# Shaping a minibinder against a Lampropedia HMA domain

A histidine, set between two cysteines where a helix begins, is the landmark of this site. It belongs to the target, an HMA (heavy-metal-associated) domain-containing protein from Lampropedia. The binder is a helical miniprotein of 79 residues. All structures and outcomes here are computed, and none comes from an experiment.

Target sequence: MSKTIKVQGMTCEHCVNAVQKAILKLDNTAKVNVDLKTGLVSVDTMQPRETLIAAVKDAGYEATAP

Starting binder: QSHSASERREYRELLREILRIFDELARRAGMPERTRRRGRRRLRNVHEVMVSSGDSLEEVRRILEEMVRADIESFLRSN

Modelled complex:
């Protein structure tokens, strides 16, 4: 199931890697795709969107539904 | 890539220096404590990723300093 969230504050590829790592800690089988231009993060996971948002916020990034 | 004990100390000390500078600048800018905690978390996470990837001390410093500047500027533009 693909879920999309909007993440603010990803300024470089290393920030993207940190966000991906936070999501993979939650679900190590997830497939994560990040569009830096839009801040949209698509995650193939069974985890609820709210749980993804919480994990990304815990990593230090503002995150919302798209 | 594995770093020597001396190198690992240098990477940790760089992070501490960056976090101190960030906290000073963020407080002066009026950034609330919650927002400052998020910024510190971002800096620590990127530091961890870069050190694990074998990036040089110079590259880590450059990126983290850029992140500090960007976070402060973004906050000031929004507030």
């Amino acid at each position: 199931m693909s879920k999309t969230i909007k993440v603010q504050g990803m300024t470089c590829e290393h920030c993207v890697n940190a966000v991906q790592k936070a999501i993979l800690k939650l679900d190590n089988t997830a497939k994560v795709n990040v569009d830096l231009k839009t801040g949209l993060v698509s995650v193939d996971t069974m985890q609820p969107r709210e749980t993804l948002i919480a994990a990304v916020k815990d990593a230090g990034y503002e995150a919302t539904a798209p | 890539q594995s770093h020597s004990a001396s190198e690992r100390r240098e990477y940790r000390e760089l992070l501490r220096e960056i976090l101190r500078i960030f906290d000073e600048l963020a407080r002066r800018a009026g950034m609330p404590e919650r927002t400052r905690r998020r910024g510190r978390r971002r800096l620590r996470n990127v530091h961890e990723v870069m050190v694990s990837s074998g990036d040089s001390l110079e590259e880590v410093r450059r990126i983290l300093e850029e992140m500090v500047r960007a976070d402060i500027e973004s906050f000031l533009r929004s507030n």

The binder's second helix supplies most of the starting interface. It runs from the target's G60–E62 loop, past A59, to the helix bearing H14, C15, N17, A18 and K21. The third helix also reaches H14 and C15. Every change is made in the binder, and each variant is compared with the working design, the best one so far.

## Along the contact helix

Problem: What does R41G/N45D/M50H do to the starting design?

Solution: Predicted affinity decreases. In the starting design, R41 and N45 hydrogen-bond to the target backbone at D58 and A59, while M50 rests against target H14. The variant cannot be placed reliably, so its contacts are unknown. Glycine removes a side chain and can loosen a helix, aspartate cannot donate the hydrogen bond that asparagine can, and histidine is more polar than methionine. Any of these could contribute.

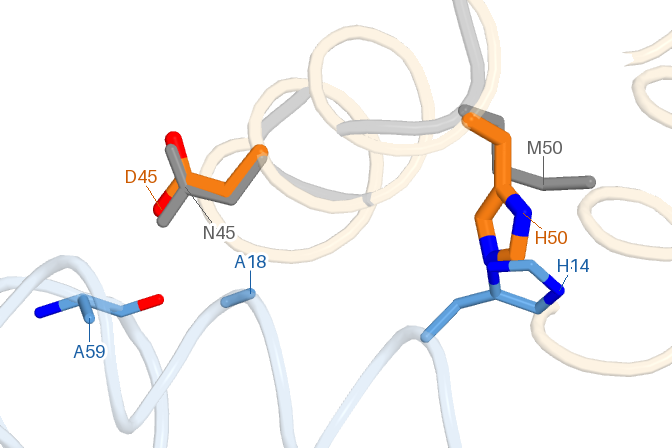
M50H and N45D, laid onto the earlier pose near target H14, A18 and A59, with old side chains gray, new ones orange and target residues blue. In every panel, a dashed line is a polar contact in that particular model; the text counts only contacts that most of the models share.

Problem: How does R38L/R42Y fare?

Solution: It ranks worse. Binder R38 lies against target G60 and forms a salt bridge with E62. Binder R42 hydrogen-bonds to the G60 backbone and leans on G60 and Y61. No dependable pose emerges, but both replacements remove positive charge, and neither offers arginine's flexible reach toward backbone oxygens.

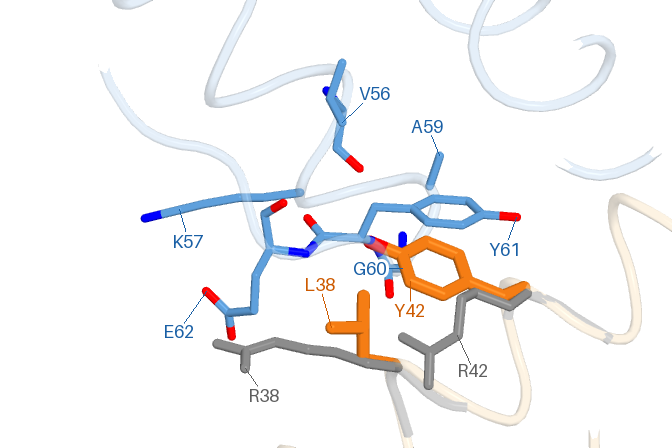
R42Y and R38L, laid onto the earlier pose beside target V56, K57 and A59 through E62.

Problem: What follows from the conservative pair E48D/I63L?

Solution: The pair is expected to reduce affinity. Binder E48 forms a salt bridge with target K21, and I63, on the third helix, sits against target H14. The new arrangement is uncertain. Aspartate keeps the charge but shortens the reach, and leucine keeps the size but moves the branch, so geometry may matter at either position.

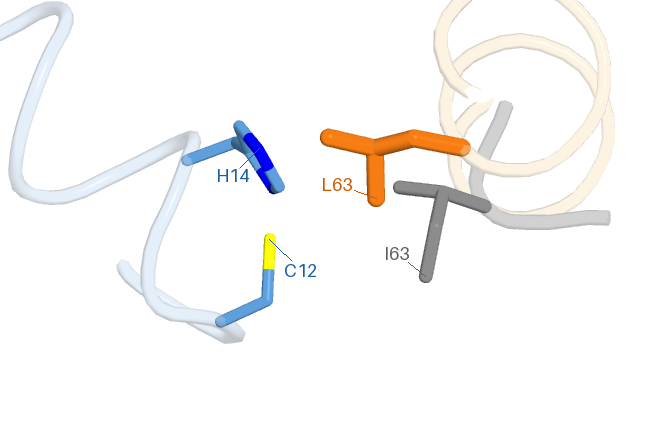
I63L beside target C12 and H14.

Problem: What happens with E33A/R38A/N45A/S52D?

Solution: Predicted affinity increases greatly, and this becomes the working design. Binder S52 has no lasting contact, whereas D52 forms a salt bridge with target K21. Binder E48 gains a salt bridge to K25, and V49 now also meets K21. Position 33 stays off the interface.

Some contacts are given up. A38 loses the bridge to target E62 and only grazes G60. A45 loses the hydrogen bond to A59 and just brushes A18 and A59, while binder R41 loses its bond to the D58 backbone. Better pairing with the target's lysines is a plausible reason for the gain, and the small alanines may let the helix settle, but no single change can take the credit.

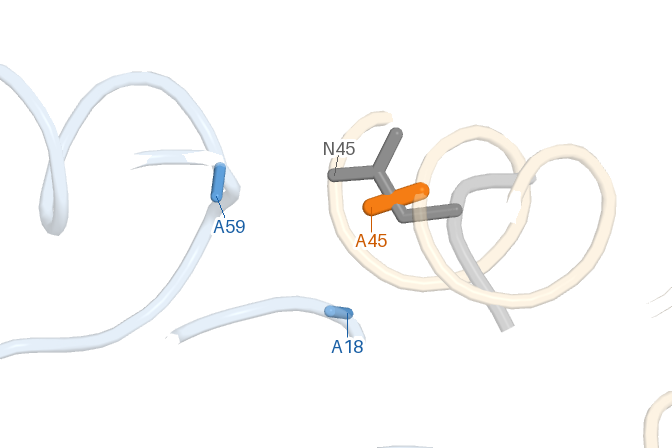
N45A facing target A18 and A59.

## The G60 loop and the H14 helix

Problem: How does the working design respond to A38P/R41Q/R42S?

Solution: The modelled interface deteriorates sharply, leaving no trustworthy pose. Binder A38 has only a glancing contact with target G60, but proline there could distort the helix. R41 lies against target D58 and G60, and R42 engages G60 and Y61. Glutamine and serine are shorter and uncharged, and serine in particular probably cannot reach the loop.

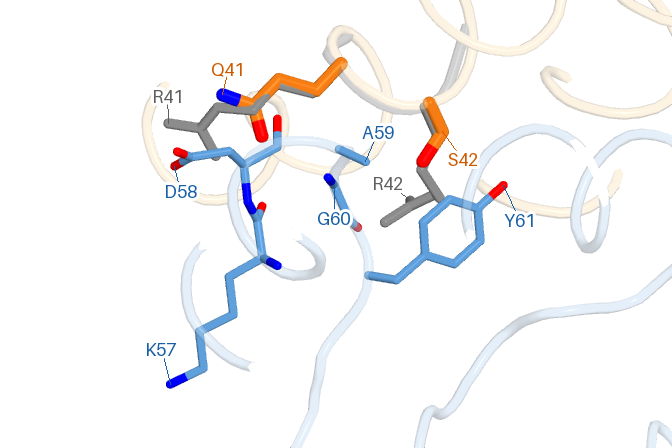
R42S and R41Q, laid onto the earlier pose near target K57 through Y61.

Problem: What is the effect of the hydrophobic set R42L/V49L/M50F?

Solution: It is predicted to be strongly deleterious. Leucine's side chain cannot supply the hydrogen bond that binder R42 makes to target G60. V49 fits against target N17, A18 and K21, and M50 against H14, where a larger leucine or a rigid phenylalanine might crowd the surface. These are inferences, since the variant's position on the target is unresolved.

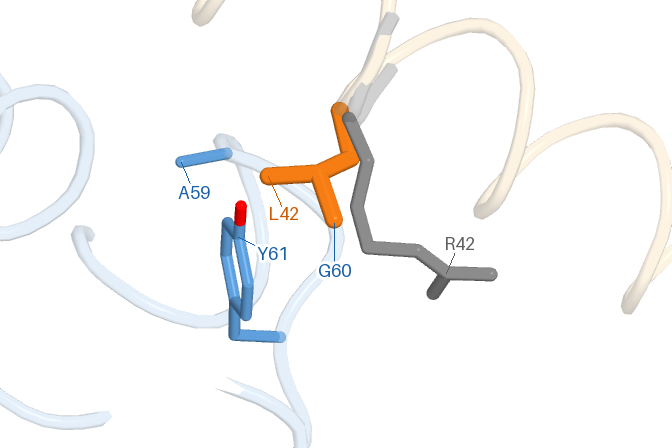
R42L, laid onto the earlier pose beside target A59, G60 and Y61.

Problem: What does R8V/L14A, in the binder's first helix, do?

Solution: It is predicted to be neutral, and the working design stays as it is. Neither position keeps contact with the target, before or after. Binder R41 slips away from target D58, with no evident cost.

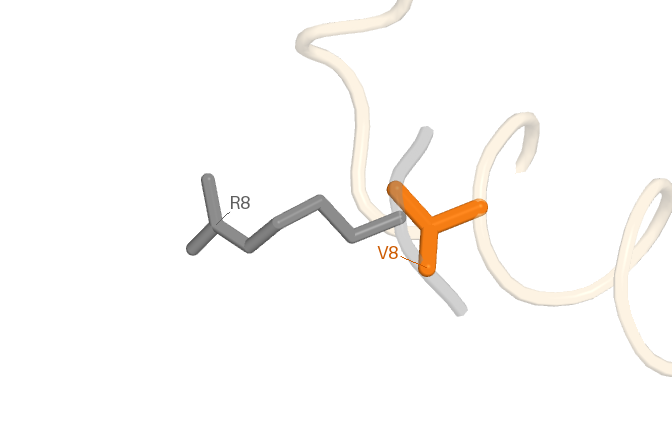
R8V, with no target residue close enough to be drawn.

Problem: How does V46P/V49I/D52K rank?

Solution: Far worse, and the model cannot settle on a binding mode. Binder V46 covers target H14 and C15, and proline would interrupt the helix at that spot. Isoleucine adds bulk where V49 meets N17, A18 and K21. D52K turns a salt-bridge partner of target K21 into a like charge that probably repels it.

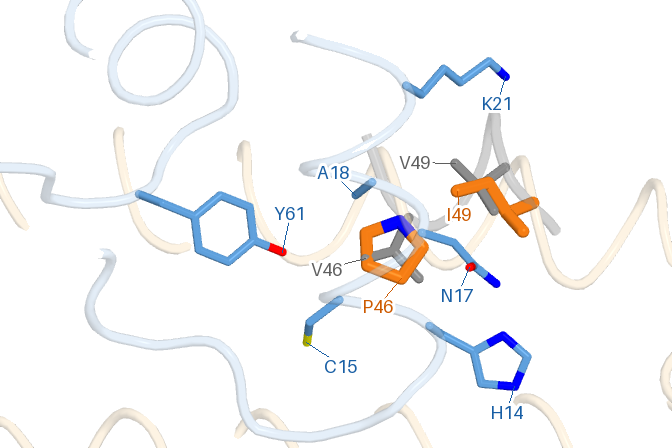
V49I and V46P near target H14, C15, N17, A18, K21 and Y61.

## The rim, the scaffold and position 41

Problem: What comes of A29V/T35E/A70I?

Solution: The modelled interface improves, and all three changes are carried forward. Binder positions 29 and 35 remain out of contact. At position 70, on the third helix, isoleucine just reaches target T11, which alanine does not. So faint a contact hardly explains the gain, and effects within the binder may contribute.

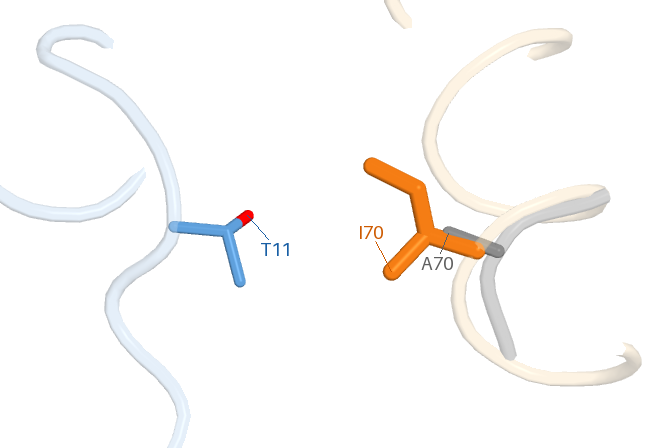
A70I beside target T11.

Problem: What does R41K/V46A do?

Solution: Predicted affinity decreases steeply. In the working design, R41 hydrogen-bonds to the backbone of target K57 and rests on D58, while V46 covers H14 and C15. Lysine keeps the charge with fewer hydrogen-bond donors, and alanine may leave a gap over the histidine and cysteine. With no reliable pose, this variant alone cannot separate the two.

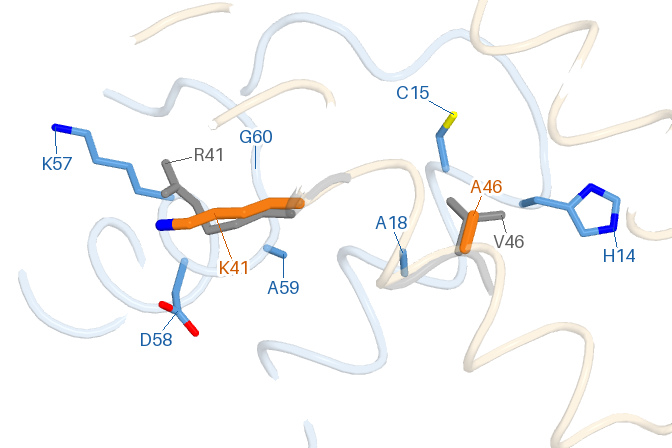
R41K and V46A with target H14, C15, A18 and K57 through G60.

Problem: How does R8V/F22G turn out?

Solution: It ranks better and becomes the working design. Both positions are in the binder's first helix and make no sustained target contact in either form, so the contacts do not explain the result. R8V also appears in the earlier neutral variant, which hints at a role for F22G, but the backgrounds differ.

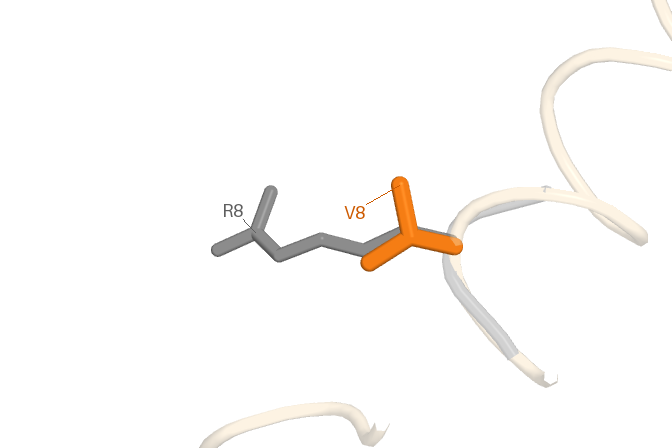
R8V, shown without target residues because none lies close enough.

Problem: What is the result of S2P/R12Y/R41K?

Solution: This set is expected to enhance affinity, and it is kept. Binder positions 2 and 12 stay clear of the target. K41 gives up the arginine's hydrogen bond to target K57 and its contact with D58, and lies against G60 instead. The source of the gain is unclear, but lysine is evidently tolerated here. That makes V46A the likelier cause of the drop with R41K/V46A.

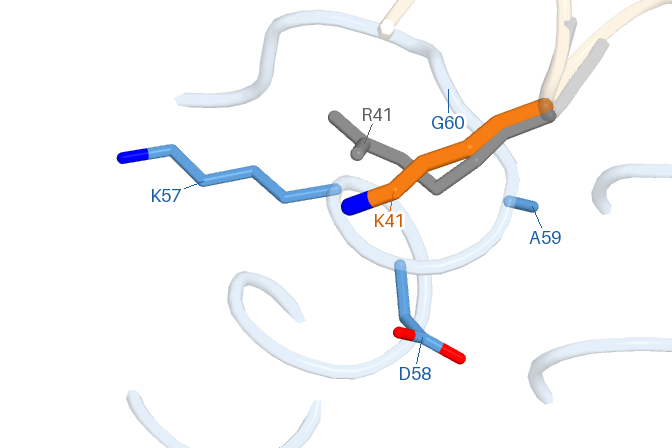
R41K near target K57, D58, A59 and G60.

## Position 42 and its neighbors across the interface

Problem: How does K41S/R42H/I63Q compare?

Solution: It ranks much worse and yields no credible pose. In the working design, K41 touches target G60. R42 makes a backbone-to-backbone hydrogen bond with A59, bonds to the G60 backbone, and lies along G60 and Y61. Serine and histidine may be too short to maintain this fit, while glutamine puts a polar group where I63 meets target H14.

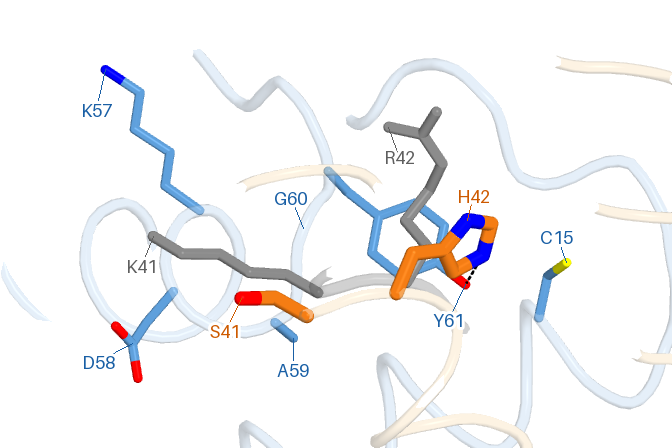
R42H and K41S near target C15 and K57 through Y61.

Problem: What happens under R42A/D52S/I70V?

Solution: A large loss of affinity is predicted. Alanine removes most of the side chain that binder R42 lays against target G60 and Y61, and serine removes the charge that D52 offers K21. Valine trims I70, which only skims target T11. The variant's placement is doubtful, but weakening both ends of the contact helix is a reasonable explanation.

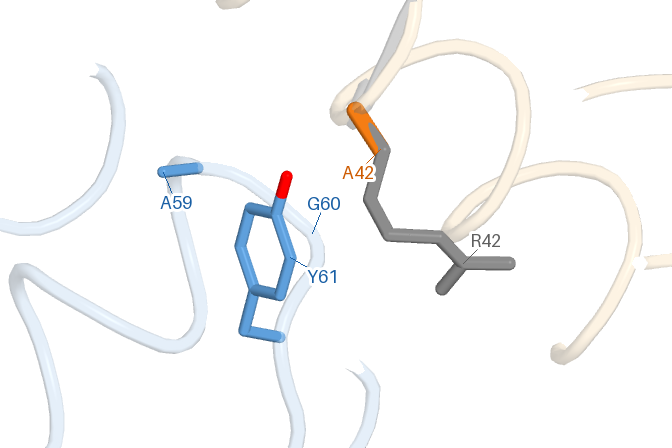
R42A, laid onto the earlier pose next to target A59, G60 and Y61.

Problem: What does R42I/I63S bring?

Solution: The modelled interface deteriorates markedly, and no convincing arrangement is found. Isoleucine at 42 has no side-chain donor for the backbone of target G60. Serine at 63 withdraws nonpolar surface from target H14. Either loss could account for the result.

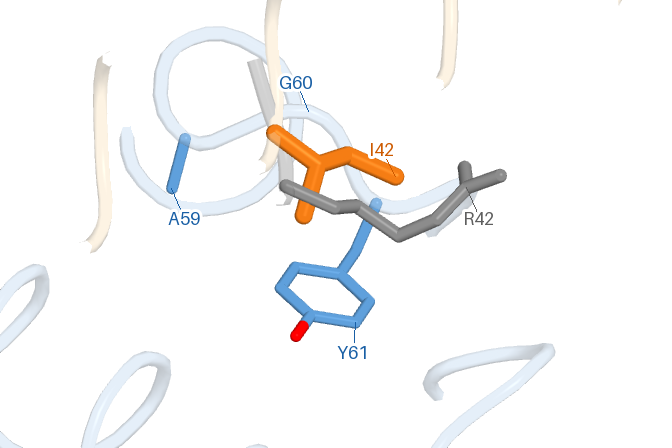
R42I beside target A59, G60 and Y61.

Problem: How do the like-for-like changes K41R/R42K/V49I/I70V fare?

Solution: Together they are predicted to be highly deleterious. Binder K42 still lies against target G60 and Y61 but loses the hydrogen bonds to A59 and G60. I49 keeps N17 and A18 but loses K21. Binder E48 loses its close packing against K21 and its salt bridge to K25, and D52 loses its bridge to K21.

New contacts do not make up for this. Binder R41 bonds to the backbone of target K57 and D58 and rests on D58, A38 meets G60, and V70 sits against T11. The pattern suggests that the helix shifts away from the target's lysines, and that positive charge alone may not be enough at 42.

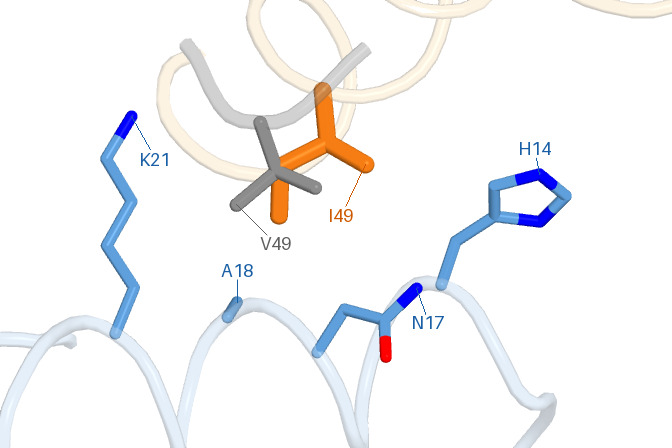
V49I near target H14, N17, A18 and K21.

## What the target asks of a binder

The best design is the working design reached with S2P/R12Y/R41K. It ranks far above the start, and its interface is predicted with confidence.

Final binder: QPHSASEVREYYELLREILRIGDELARRVGMPARERRAGRKRLRAVHEVMVDSGDSLEEVRRILEEMVRIDIESFLRSN

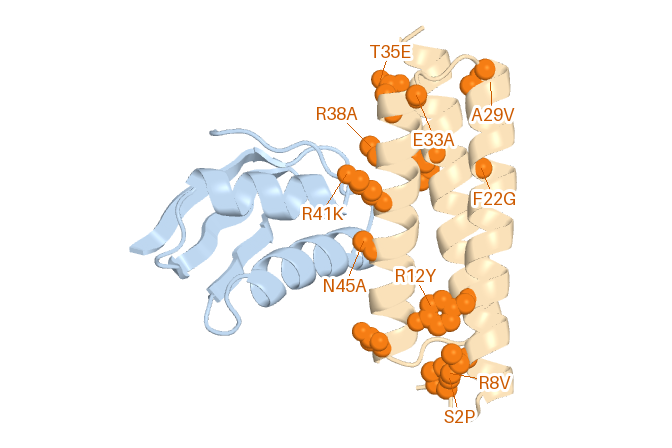
The whole final complex, with the target pale blue, the binder pale orange and side chains that differ from the start as orange spheres.

The predictions favor arginine at binder position 42, bonded to the backbone of the target's G60 loop and lying along Y61. Every variant that replaces it ranks worse, although each carries other changes too. Beside it, lysine suits position 41, and alanines are accommodated at 38 and 45.

Around target H14, the predictions favor a closely fitted nonpolar patch: V46 over H14 and C15, with M50 and I63 against the histidine. Binder V49 continues that surface across N17, A18 and K21. Farther along, acidic side chains complement the target's lysines, with E48 reaching K21 and K25, and D52 reaching K21.

The models argue against prolines within the contact helix, extra bulk at 49, smaller or polar residues in the H14 patch, and removing or reversing the charge at 52. Because these changes are tested in groups, each warning is an inference, and even conservative swaps deserve caution at this interface.